Designing an antibody Fv against ribosomal protein bS20

The target was small ribosomal subunit protein bS20 from an unclassified Candidatus Stahlbacteria.

Target sequence: MAHSHSVKKRIRQDRVKKIRNRRYKRHIKKEISTALSAAPDEKVTASSKAYSIIDRAAKRGVIHKNTAARKKSRLAKKTAV

Starting VH and VL, each numbered sequentially: VH: QVQLQQSGAELVKPGASVKLSCKASGYTFTNSLMYWVKQRPGQGLEWIGEIFPDINGTNFNEKFKSKATLTVDKSSSTAYMQLSSLTSEDSAVYYCTRIGLHTYWGQGTLVTVSA VL: DIQMTQSPASLSVSVGETVTITCRASENIYKQLAWYQQKQGKSPQLLVYAASNLADGVPSRFSGSGSGTQYSLKINSLQSEDFGSYYCQHILSSPSTFGGGTKLEIK

Structure prediction before any mutation:
Amino acid sequence: MAHSHSVKKRIRQDRVKKIRNRRYKRHIKKEISTALSAAPDEKVTASSKAYSIIDRAAKRGVIHKNTAARKKSRLAKKTAV
Amino acid sequence: QVQLQQSGAELVKPGASVKLSCKASGYTFTNSLMYWVKQRPGQGLEWIGEIFPDINGTNFNEKFKSKATLTVDKSSSTAYMQLSSLTSEDSAVYYCTRIGLHTYWGQGTLVTVSA
Amino acid sequence: DIQMTQSPASLSVSVGETVTITCRASENIYKQLAWYQQKQGKSPQLLVYAASNLADGVPSRFSGSGSGTQYSLKINSLQSEDFGSYYCQHILSSPSTFGGGTKLEIK
């Protein structure tokens, strides 16, 4: 029953990745929202954290690199004014 | 008032490891990134990497990915950088920094690698 | 990685002169750029954030400008305390690279 154990292992690994990806996407949304609503004196700090989380998510395959670039450019335009 | 207090100077032998600390106060430690920066004597600034204290997430400059390990202790609001397999190229001042309206830099830790 | 090209590498200037230092990013950084001053033996200090906003306590003779890939720091009517090294840094992506620096010397 070696293939039965391999299937069970794959199912567990897929579930773990799905939970991880949801946590990253939720964290990205939280940090973008925080940066948009931050007071002027904390806006740079909040933006830099959002950029870094977006980049890590892209490196880990949670979002595509093009999606990451778009999220960062939109945030930068909204916080630069 | 935000302060980043770094550990004292290190004199170490080639091949050894060293662990540098950066204690943060005056802000919510888990809300901000901590950056680490290298400056060799008479040289410019090099970005080493960053850590998100709230989830222990890290991003590195590829040059330093195998050299540096970043950790935090949330209970003491302290960030750590361990440098491994030290060579003379690692002799530098190392800074921790928090980016913001008032970007705060630690005072720097001098690491000297000498036989 | 976004590369930051800073120029000039050094300047020798007199008190009272006006200085311009430039940074070029290898791609659009959407004004996510900081300028730092570092005096010898000291930690860097923030001068400008988000390309054009002066940090608290920075004299108005400093100004930052630029967008896209081209950014500048201008120092009007240079004072003796302004000599030292200057660095740009982008904060859009990891790694958040620095420019190579500009050493501003008195002459």
């Amino acid at each position: 029953m070696a293939h039965s154990h391999s299937v069970k292992k794959r199912i567990r690994q897929d579930r773990v990745k799905k939970i991880r990806n949801r946590r990253y996407k939720r964290h990205i949304k939280k940090e973008i929202s925080t940066a948009l609503s931050a007071a002027p004196d904390e806006k740079v700090t909040a933006s830099s954290k959002a950029y870094s989380i977006i980049d890590r998510a892209a490196k880990r395959g949670v979002i595509h690199k093009n999606t990451a670039a778009r999220k960062k450019s939109r945030l930068a335009k909204k916080t630069a004014v | 008032q935000v302060q980043l207090q770094q550990s004292g100077a290190e004199l170490v032998k080639p091949g050894a490891s060293v662990k540098l600390s950066c204690k943060a106060s005056g802000y919510t430690f888990t809300n901000s990134l901590m950056y680490w920066v290298k400056q060799r004597p008479g040289q410019g600034l090099e970005w080493i990497g960053e850590i998100f204290p709230d989830i222990n997430g890290t991003n590195f400059n590829e040059k330093f990915k195998s050299k540096a390990t970043l950790t935090v202790d949330k209970s003491s609001s302290t960030a750590y950088m361990q440098l491994s397999s030290l060579t003379s190229e690692d002799s530098a001042v190392y800074y921790c920094t928090r980016i913001g309206l008032h970007t705060y830099w630690g005072q720097g830790t001098l690491v000297t690698v000498s036989a | 990685d976004i590369q930051m090209t800073q120029s000039p590498a050094s300047l020798s200037v007199s008190v009272g002169e006006t200085v311009t230092i430039t940074c070029r990013a290898s791609e659009n950084i959407y004004k996510q750029l900081a300028w730092y001053q570092q005096k010898q033996g000291k930690s860097p200090q923030l001068l400008v954030y988000a390309a054009s906003n002066l940090a608290d306590g920075v004299p108005s003779r400093f100004s930052g400008s630029g967008s896209g890939t081209q950014y500048s720091l201008k120092i009007n009517s240079l004072q003796s305390e302004d000599f030292g090294s200057y660095y740009c840094q982008h904060i859009l992506s990891s790694p958040s690279t620095f420019g190579g620096g500009t050493k501003l010397e008195i002459k």

Every structure and outcome here came from a model's predictions, and none from experiment.

1. VH Glu50Tyr replaced a CDR-H2 glutamate that hydrogen-bonded to target Ser52. With this mutation, the prediction left the working design, still the starting Fv, as the better binder. The tyrosine found no stable partner, and the Fv shifted, drawing VH Leu33 off target Ser48 and Ser52 and bringing VH Asn31 to target Glu42. The ring may have been too bulky for this polar spot.

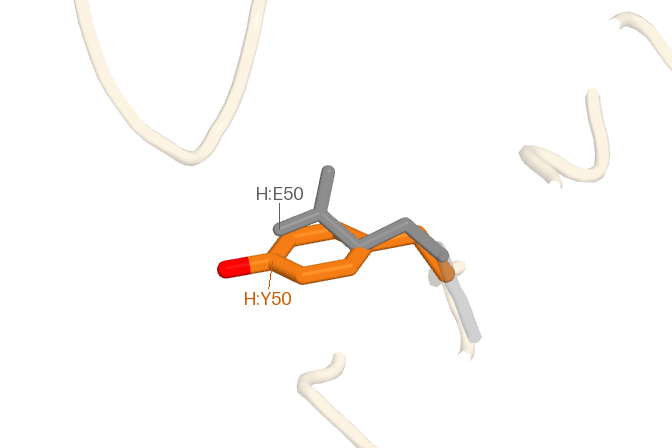
VH Glu50Tyr, with the old binder laid onto the new pose and no target residue near enough to draw; close-ups show old side chains in gray, new ones in orange and target residues in blue. Only one of the repeated predictions is pictured each time, with dashes for its possible hydrogen bonds; some don't hold up in repeat predictions, and the text doesn't count them.

2. VL Tyr30Gly removed a CDR-L1 ring that lay against target Ser73, Ala76 and Lys77. The Fv ended up with about the same predicted binding, and the tyrosine stayed. Glycine made no lasting contact, and the pose moved much as in round 1, also breaking the bond from VH Glu50 to target Ser52. The ring seemed dispensable, and the shift alone evidently did not explain the earlier loss.

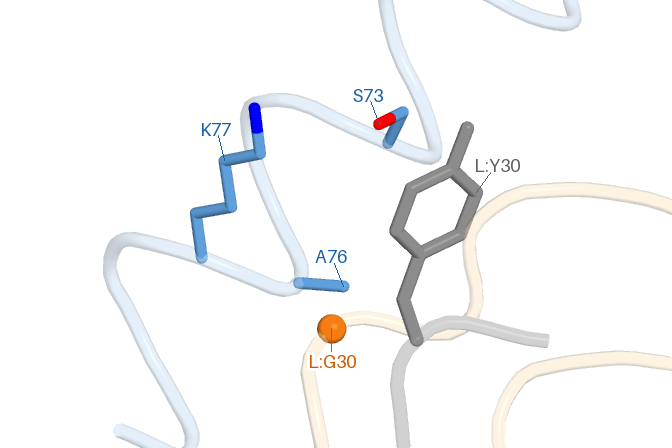
VL Tyr30Gly beside target Ser73, Ala76 and Lys77.

3. VL Tyr49Met changed a framework residue resting on target Val44. So mutated, the Fv was predicted to bind more strongly, and it became the working design. Methionine touched the same valine, so no new partner accounted for the gain. A flexible, nonpolar chain may simply have fitted the small hydrophobic residue better than a rigid ring.

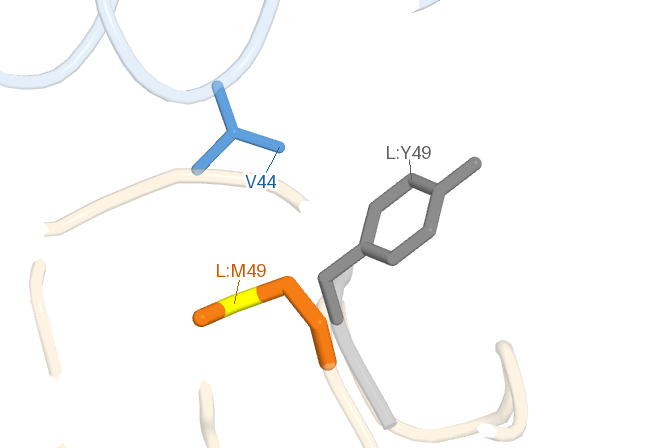
VL Tyr49Met beside target Val44.

4. VL Gln32Ile altered a CDR-L1 glutamine that hydrogen-bonded to target Tyr51 and nestled against both it and Ala76. The computed verdict was strongly detrimental. The model could no longer place the Fv with confidence. Isoleucine has no side-chain donor or acceptor and branches close to the backbone, so it probably sacrificed both the hydrogen bond and the fit.

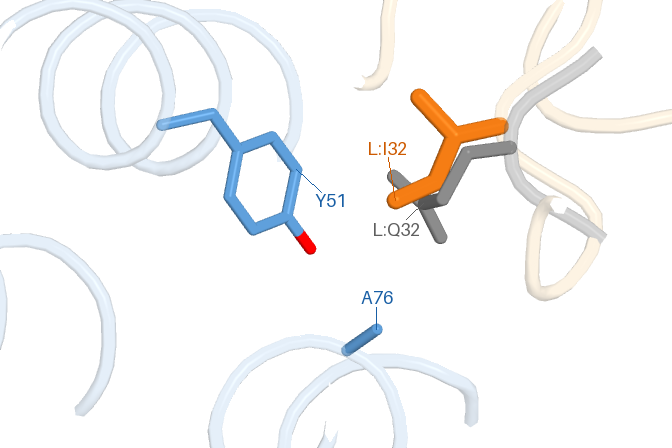
VL Gln32Ile with target Tyr51 and Ala76.

5. VH Gly57Lys added a long, positive side chain where CDR-H2 had only grazed target Arg56. Predicted binding placed the variant far below the working design. The lysine sat near the arginine, and the Fv shifted, losing the contacts of VH Leu33 and Glu50 with target Ser52. Repulsion between like charges was the likely cause.

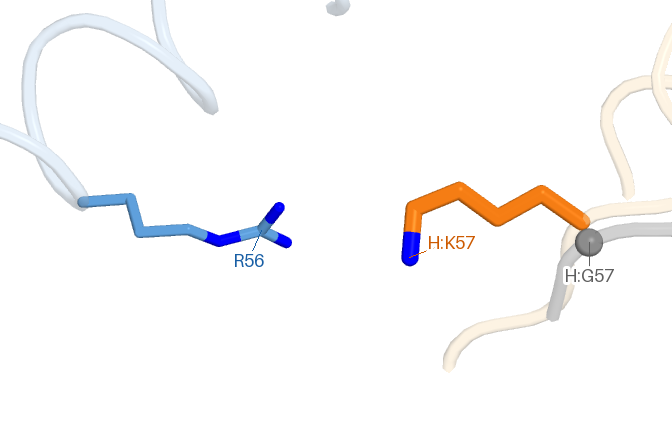
VH Gly57Lys near target Arg56, with the old binder laid onto the new pose.

6. VH Leu33Thr shortened a CDR-H1 residue that leaned on target Ser48 and Ser52. The working design remained by far the better predicted binder. Threonine only brushed target Lys49, and across the interface VL Gln32 and VL Ser93 lost their hydrogen bonds to target Tyr51 and Lys72. Leucine's reach and shape apparently helped seat both chains.

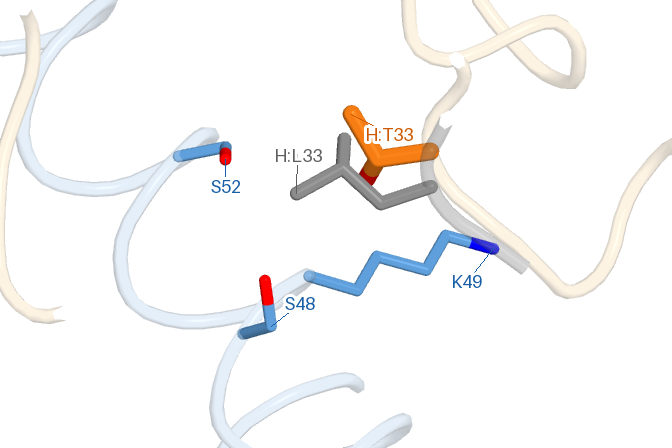
VH Leu33Thr with target Ser48, Lys49 and Ser52.

7. VL Ser93Arg replaced a CDR-L3 serine hydrogen-bonded to target Lys72. The Fv came out binding much worse in the model. Arginine formed a salt bridge with target Asp55 but also lay close to the positive Lys72, and the pose moved, stripping VH Leu33 and Glu50 from target Ser52. The new ion pair probably could not repay the repulsion and displacement.

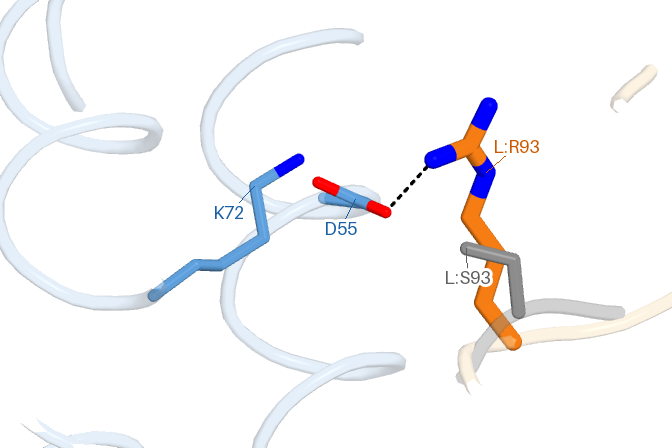
VL Ser93Arg with target Asp55 and Lys72, the old binder laid onto the new pose.

8. VH Asn59Asp, VH Gly100Tyr and VL Gln32Met came together. VH Asn59 had hydrogen-bonded to target Ser52 and touched Arg56, VH Gly100 had skimmed target Val44 and Thr45, and VL Gln32 had held target Tyr51 and Ala76. This Fv was expected to bind far less strongly, and no reliable pose emerged. Losing the glutamine's hydrogen bond echoed round 4, but blame could not be assigned to any one mutation.

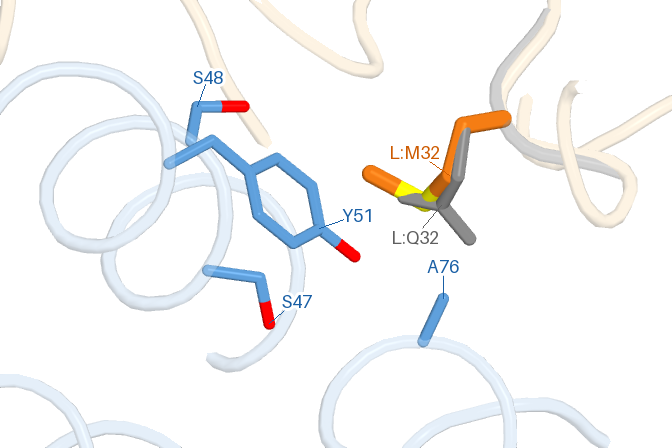
VL Gln32Met with target Ser47, Ser48, Tyr51 and Ala76, the variant laid onto the earlier design's pose.

9. VH Gly100Glu changed that same CDR-H3 glycine, on the fringe of target Val44 and Thr45, by itself. The model judged it highly detrimental and gave no trustworthy placement. Together with the tyrosine in round 8, this suggested that the position lacked room for a large side chain, or that the loop needed glycine's backbone freedom.

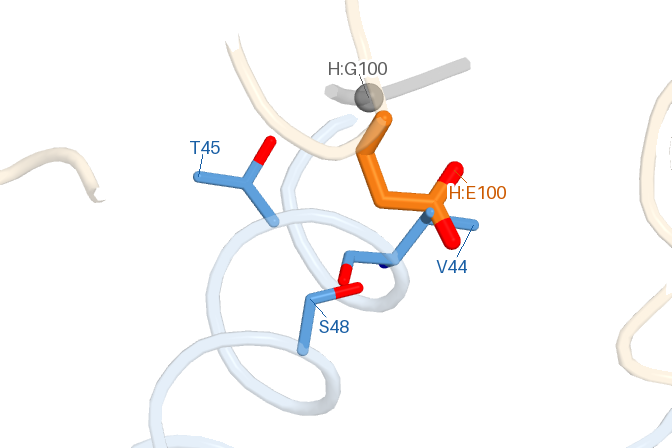
VH Gly100Glu with target Val44, Thr45 and Ser48, the variant laid onto the earlier design's pose.

10. VL Leu92His exchanged a CDR-L3 leucine that sat against target Tyr51. In predicted binding, the variant fell far beneath the working design. Its position on the target was too uncertain to read contacts from. The polar imidazole was perhaps a poor substitute for a hydrophobic partner to the tyrosine ring.

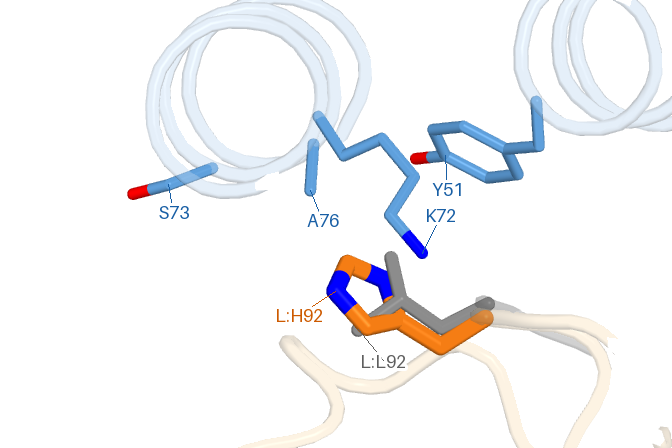
VL Leu92His with target Tyr51, Lys72, Ser73 and Ala76.

11. VH Arg98Val removed a CDR-H3 arginine that had formed a salt bridge with target Glu42 in the starting Fv but now only lightly met Glu42 and Thr45. The working design kept the predicted advantage. Valine made no persistent contact. Even a loosely placed positive charge may have helped beside this acidic target loop.

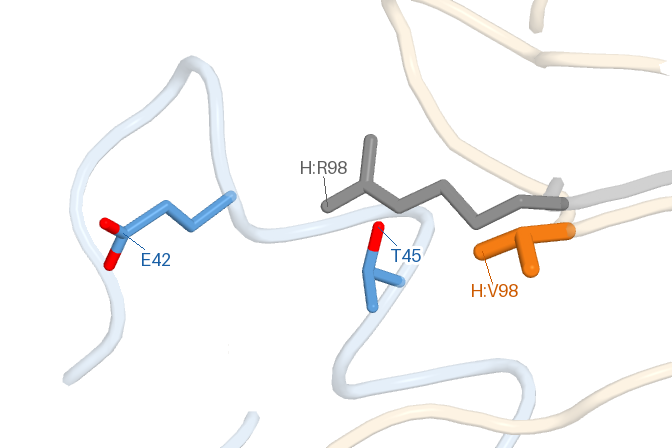
VH Arg98Val with target Glu42 and Thr45.

12. VH Thr58Asp changed a CDR-H2 residue whose backbone hydrogen-bonded to target Arg56. The Fv ended up binding better in the prediction and became the working design. Aspartate kept the backbone bond and added a salt bridge to the same arginine. Charge complementarity probably drove the gain, mirroring the penalty for lysine next door in round 5.

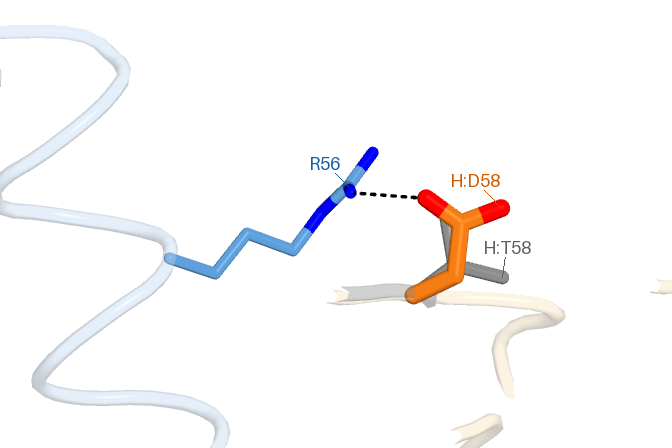
VH Thr58Asp beside target Arg56.

13. VH Leu33Tyr, VH Asp58Pro and VH Leu101Ile were combined. The three old residues had contacted, respectively, target Ser48, Lys49 and Ser52; target Arg56; and target Asp41. The Fv was predicted to bind much more weakly, and the model settled on no dependable arrangement. Proline necessarily removed the salt bridge and tyrosine may have crowded the helix, but their effects could not be separated from each other or from the isoleucine's.

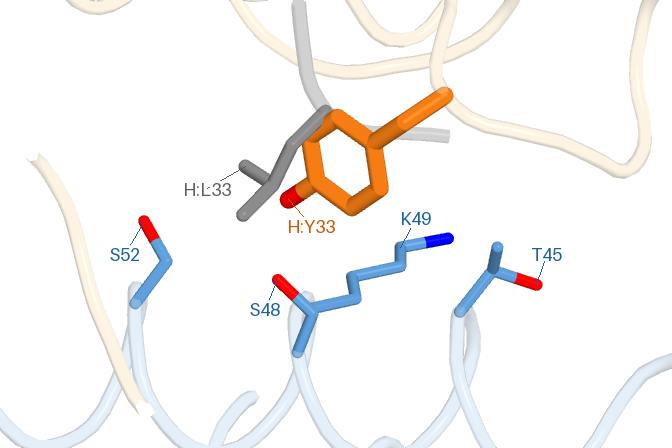
VH Leu33Tyr with target Thr45, Ser48, Lys49 and Ser52.

14. VH Glu50Asn, VH Leu101Asn and VL Tyr30Ala replaced, in turn, the hydrogen-bond partner of target Ser52, the leucine against target Asp41, and the ring over target Ser73, Ala76 and Lys77. The computed effect was detrimental. VH Asn50 kept its bond, and VH Asn101 bonded to the target backbone at Pro40, Glu42, Lys43 and Val44. However, VL Ala30 scarcely reached target Ala76, VH Leu33 left target Ser48, and VH Ile99 lost its backbone bond to target Thr45. The new polar contacts apparently did not offset these losses, though no single culprit emerged.

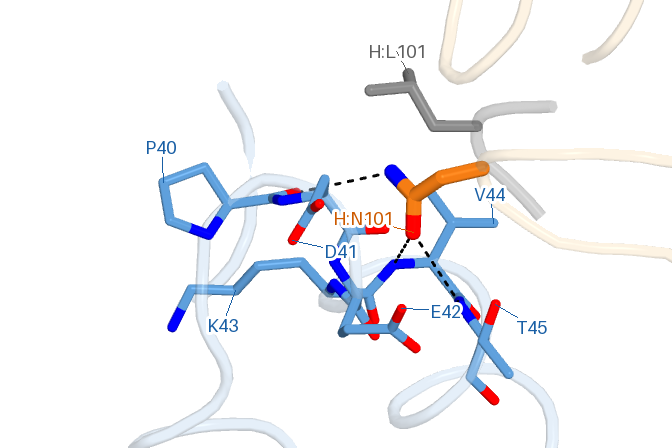
VH Leu101Asn with the target stretch from Pro40 to Thr45.

15. VL Leu92Phe returned to the leucine against target Tyr51. The prediction placed it about level with the working design, which was retained. Phenylalanine kept the Tyr51 contact and extended to target Lys72 and Ser73, while VH Phe52 gained contact with target Arg56. Set beside histidine in round 10, this suggested that hydrophobic character mattered more here than extra contact area.

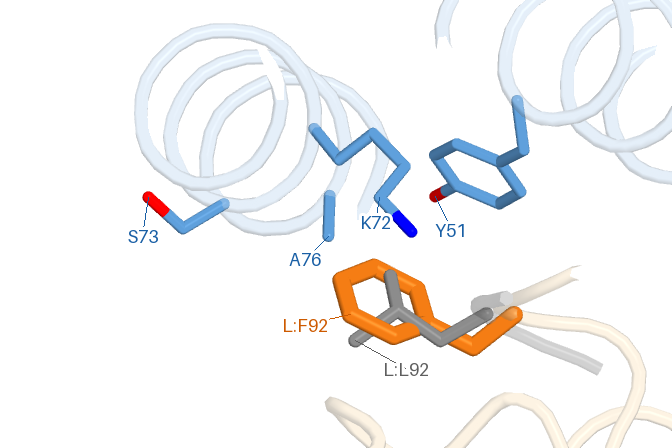
VL Leu92Phe with target Tyr51, Lys72, Ser73 and Ala76.

16. VH Phe52Val, VH Gly57Leu and VL Leu92Phe were made together. By now VH Phe52 only skirted target Lys49, VH Gly57 hardly met target Arg56, and VL Leu92 still rested on target Tyr51. The variant was predicted to outperform the working design and replaced it. VH Val52 settled against target Lys49, and VH Leu57 covered target Ser52, Ile53 and Arg56, the patch that VH Phe52 had occupied at the start. VL Phe92 repeated its round 15 contacts. VH Arg98 gained a hydrogen bond to target Thr45, while VH Leu33 and Asn59 each gave up a contact with target Ser52. Because VL Leu92Phe alone had been neutral, the gain probably involved the CDR-H2 mutations, perhaps with the smaller valine making room for leucine, but neither was tested alone.

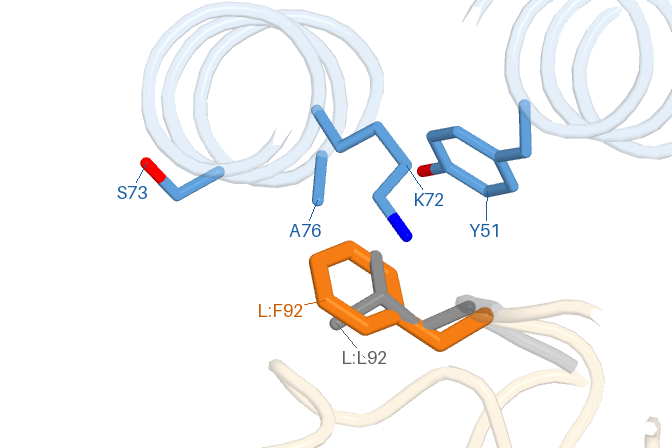
VL Leu92Phe in the combined variant, with target Tyr51, Lys72, Ser73 and Ala76.

The round 16 design was the best overall, with a confidently modelled interface and far better predicted binding than the start. It carried VH Phe52Val, Gly57Leu and Thr58Asp, and VL Tyr49Met and Leu92Phe.

Final sequences: VH: QVQLQQSGAELVKPGASVKLSCKASGYTFTNSLMYWVKQRPGQGLEWIGEIVPDINLDNFNEKFKSKATLTVDKSSSTAYMQLSSLTSEDSAVYYCTRIGLHTYWGQGTLVTVSA VL: DIQMTQSPASLSVSVGETVTITCRASENIYKQLAWYQQKQGKSPQLLVMAASNLADGVPSRFSGSGSGTQYSLKINSLQSEDFGSYYCQHIFSSPSTFGGGTKLEIK

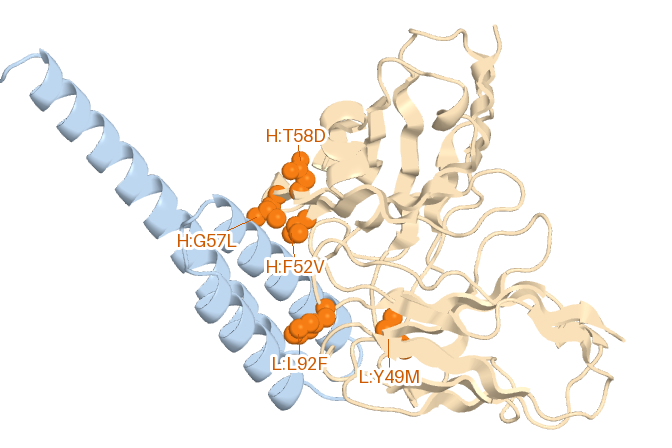
The whole final complex, with the target in pale blue, the binder in pale orange and side chains that differ from the start as orange spheres.

The predictions favored a binder that gripped the target helix from Val44 to Arg56 with well-fitted nonpolar side chains. These were methionine at VL 49 against target Val44, leucine at VH 33 against target Ser48, and leucine or phenylalanine at VL 92 against target Tyr51. Valine at VH 52 and leucine at VH 57 had support only in combination. Among polar residues, the model preferred to keep VL Gln32 bonded to target Tyr51, VL Ser93 to target Lys72 and VH Glu50 to target Ser52, with VH Arg98 facing target Glu42. Aspartate at VH 58, near target Arg56, also helped, although its salt bridge was not among the final contacts.

The predictions disfavored positive charge beside target Arg56 or Lys72, large side chains at VH 100, a shorter polar residue at VH 33, tyrosine at VH 50 and histidine at VL 92. Contacts with target Ser73 and Lys77 seemed to count for little, and additional contacts alone did not assure better predicted binding.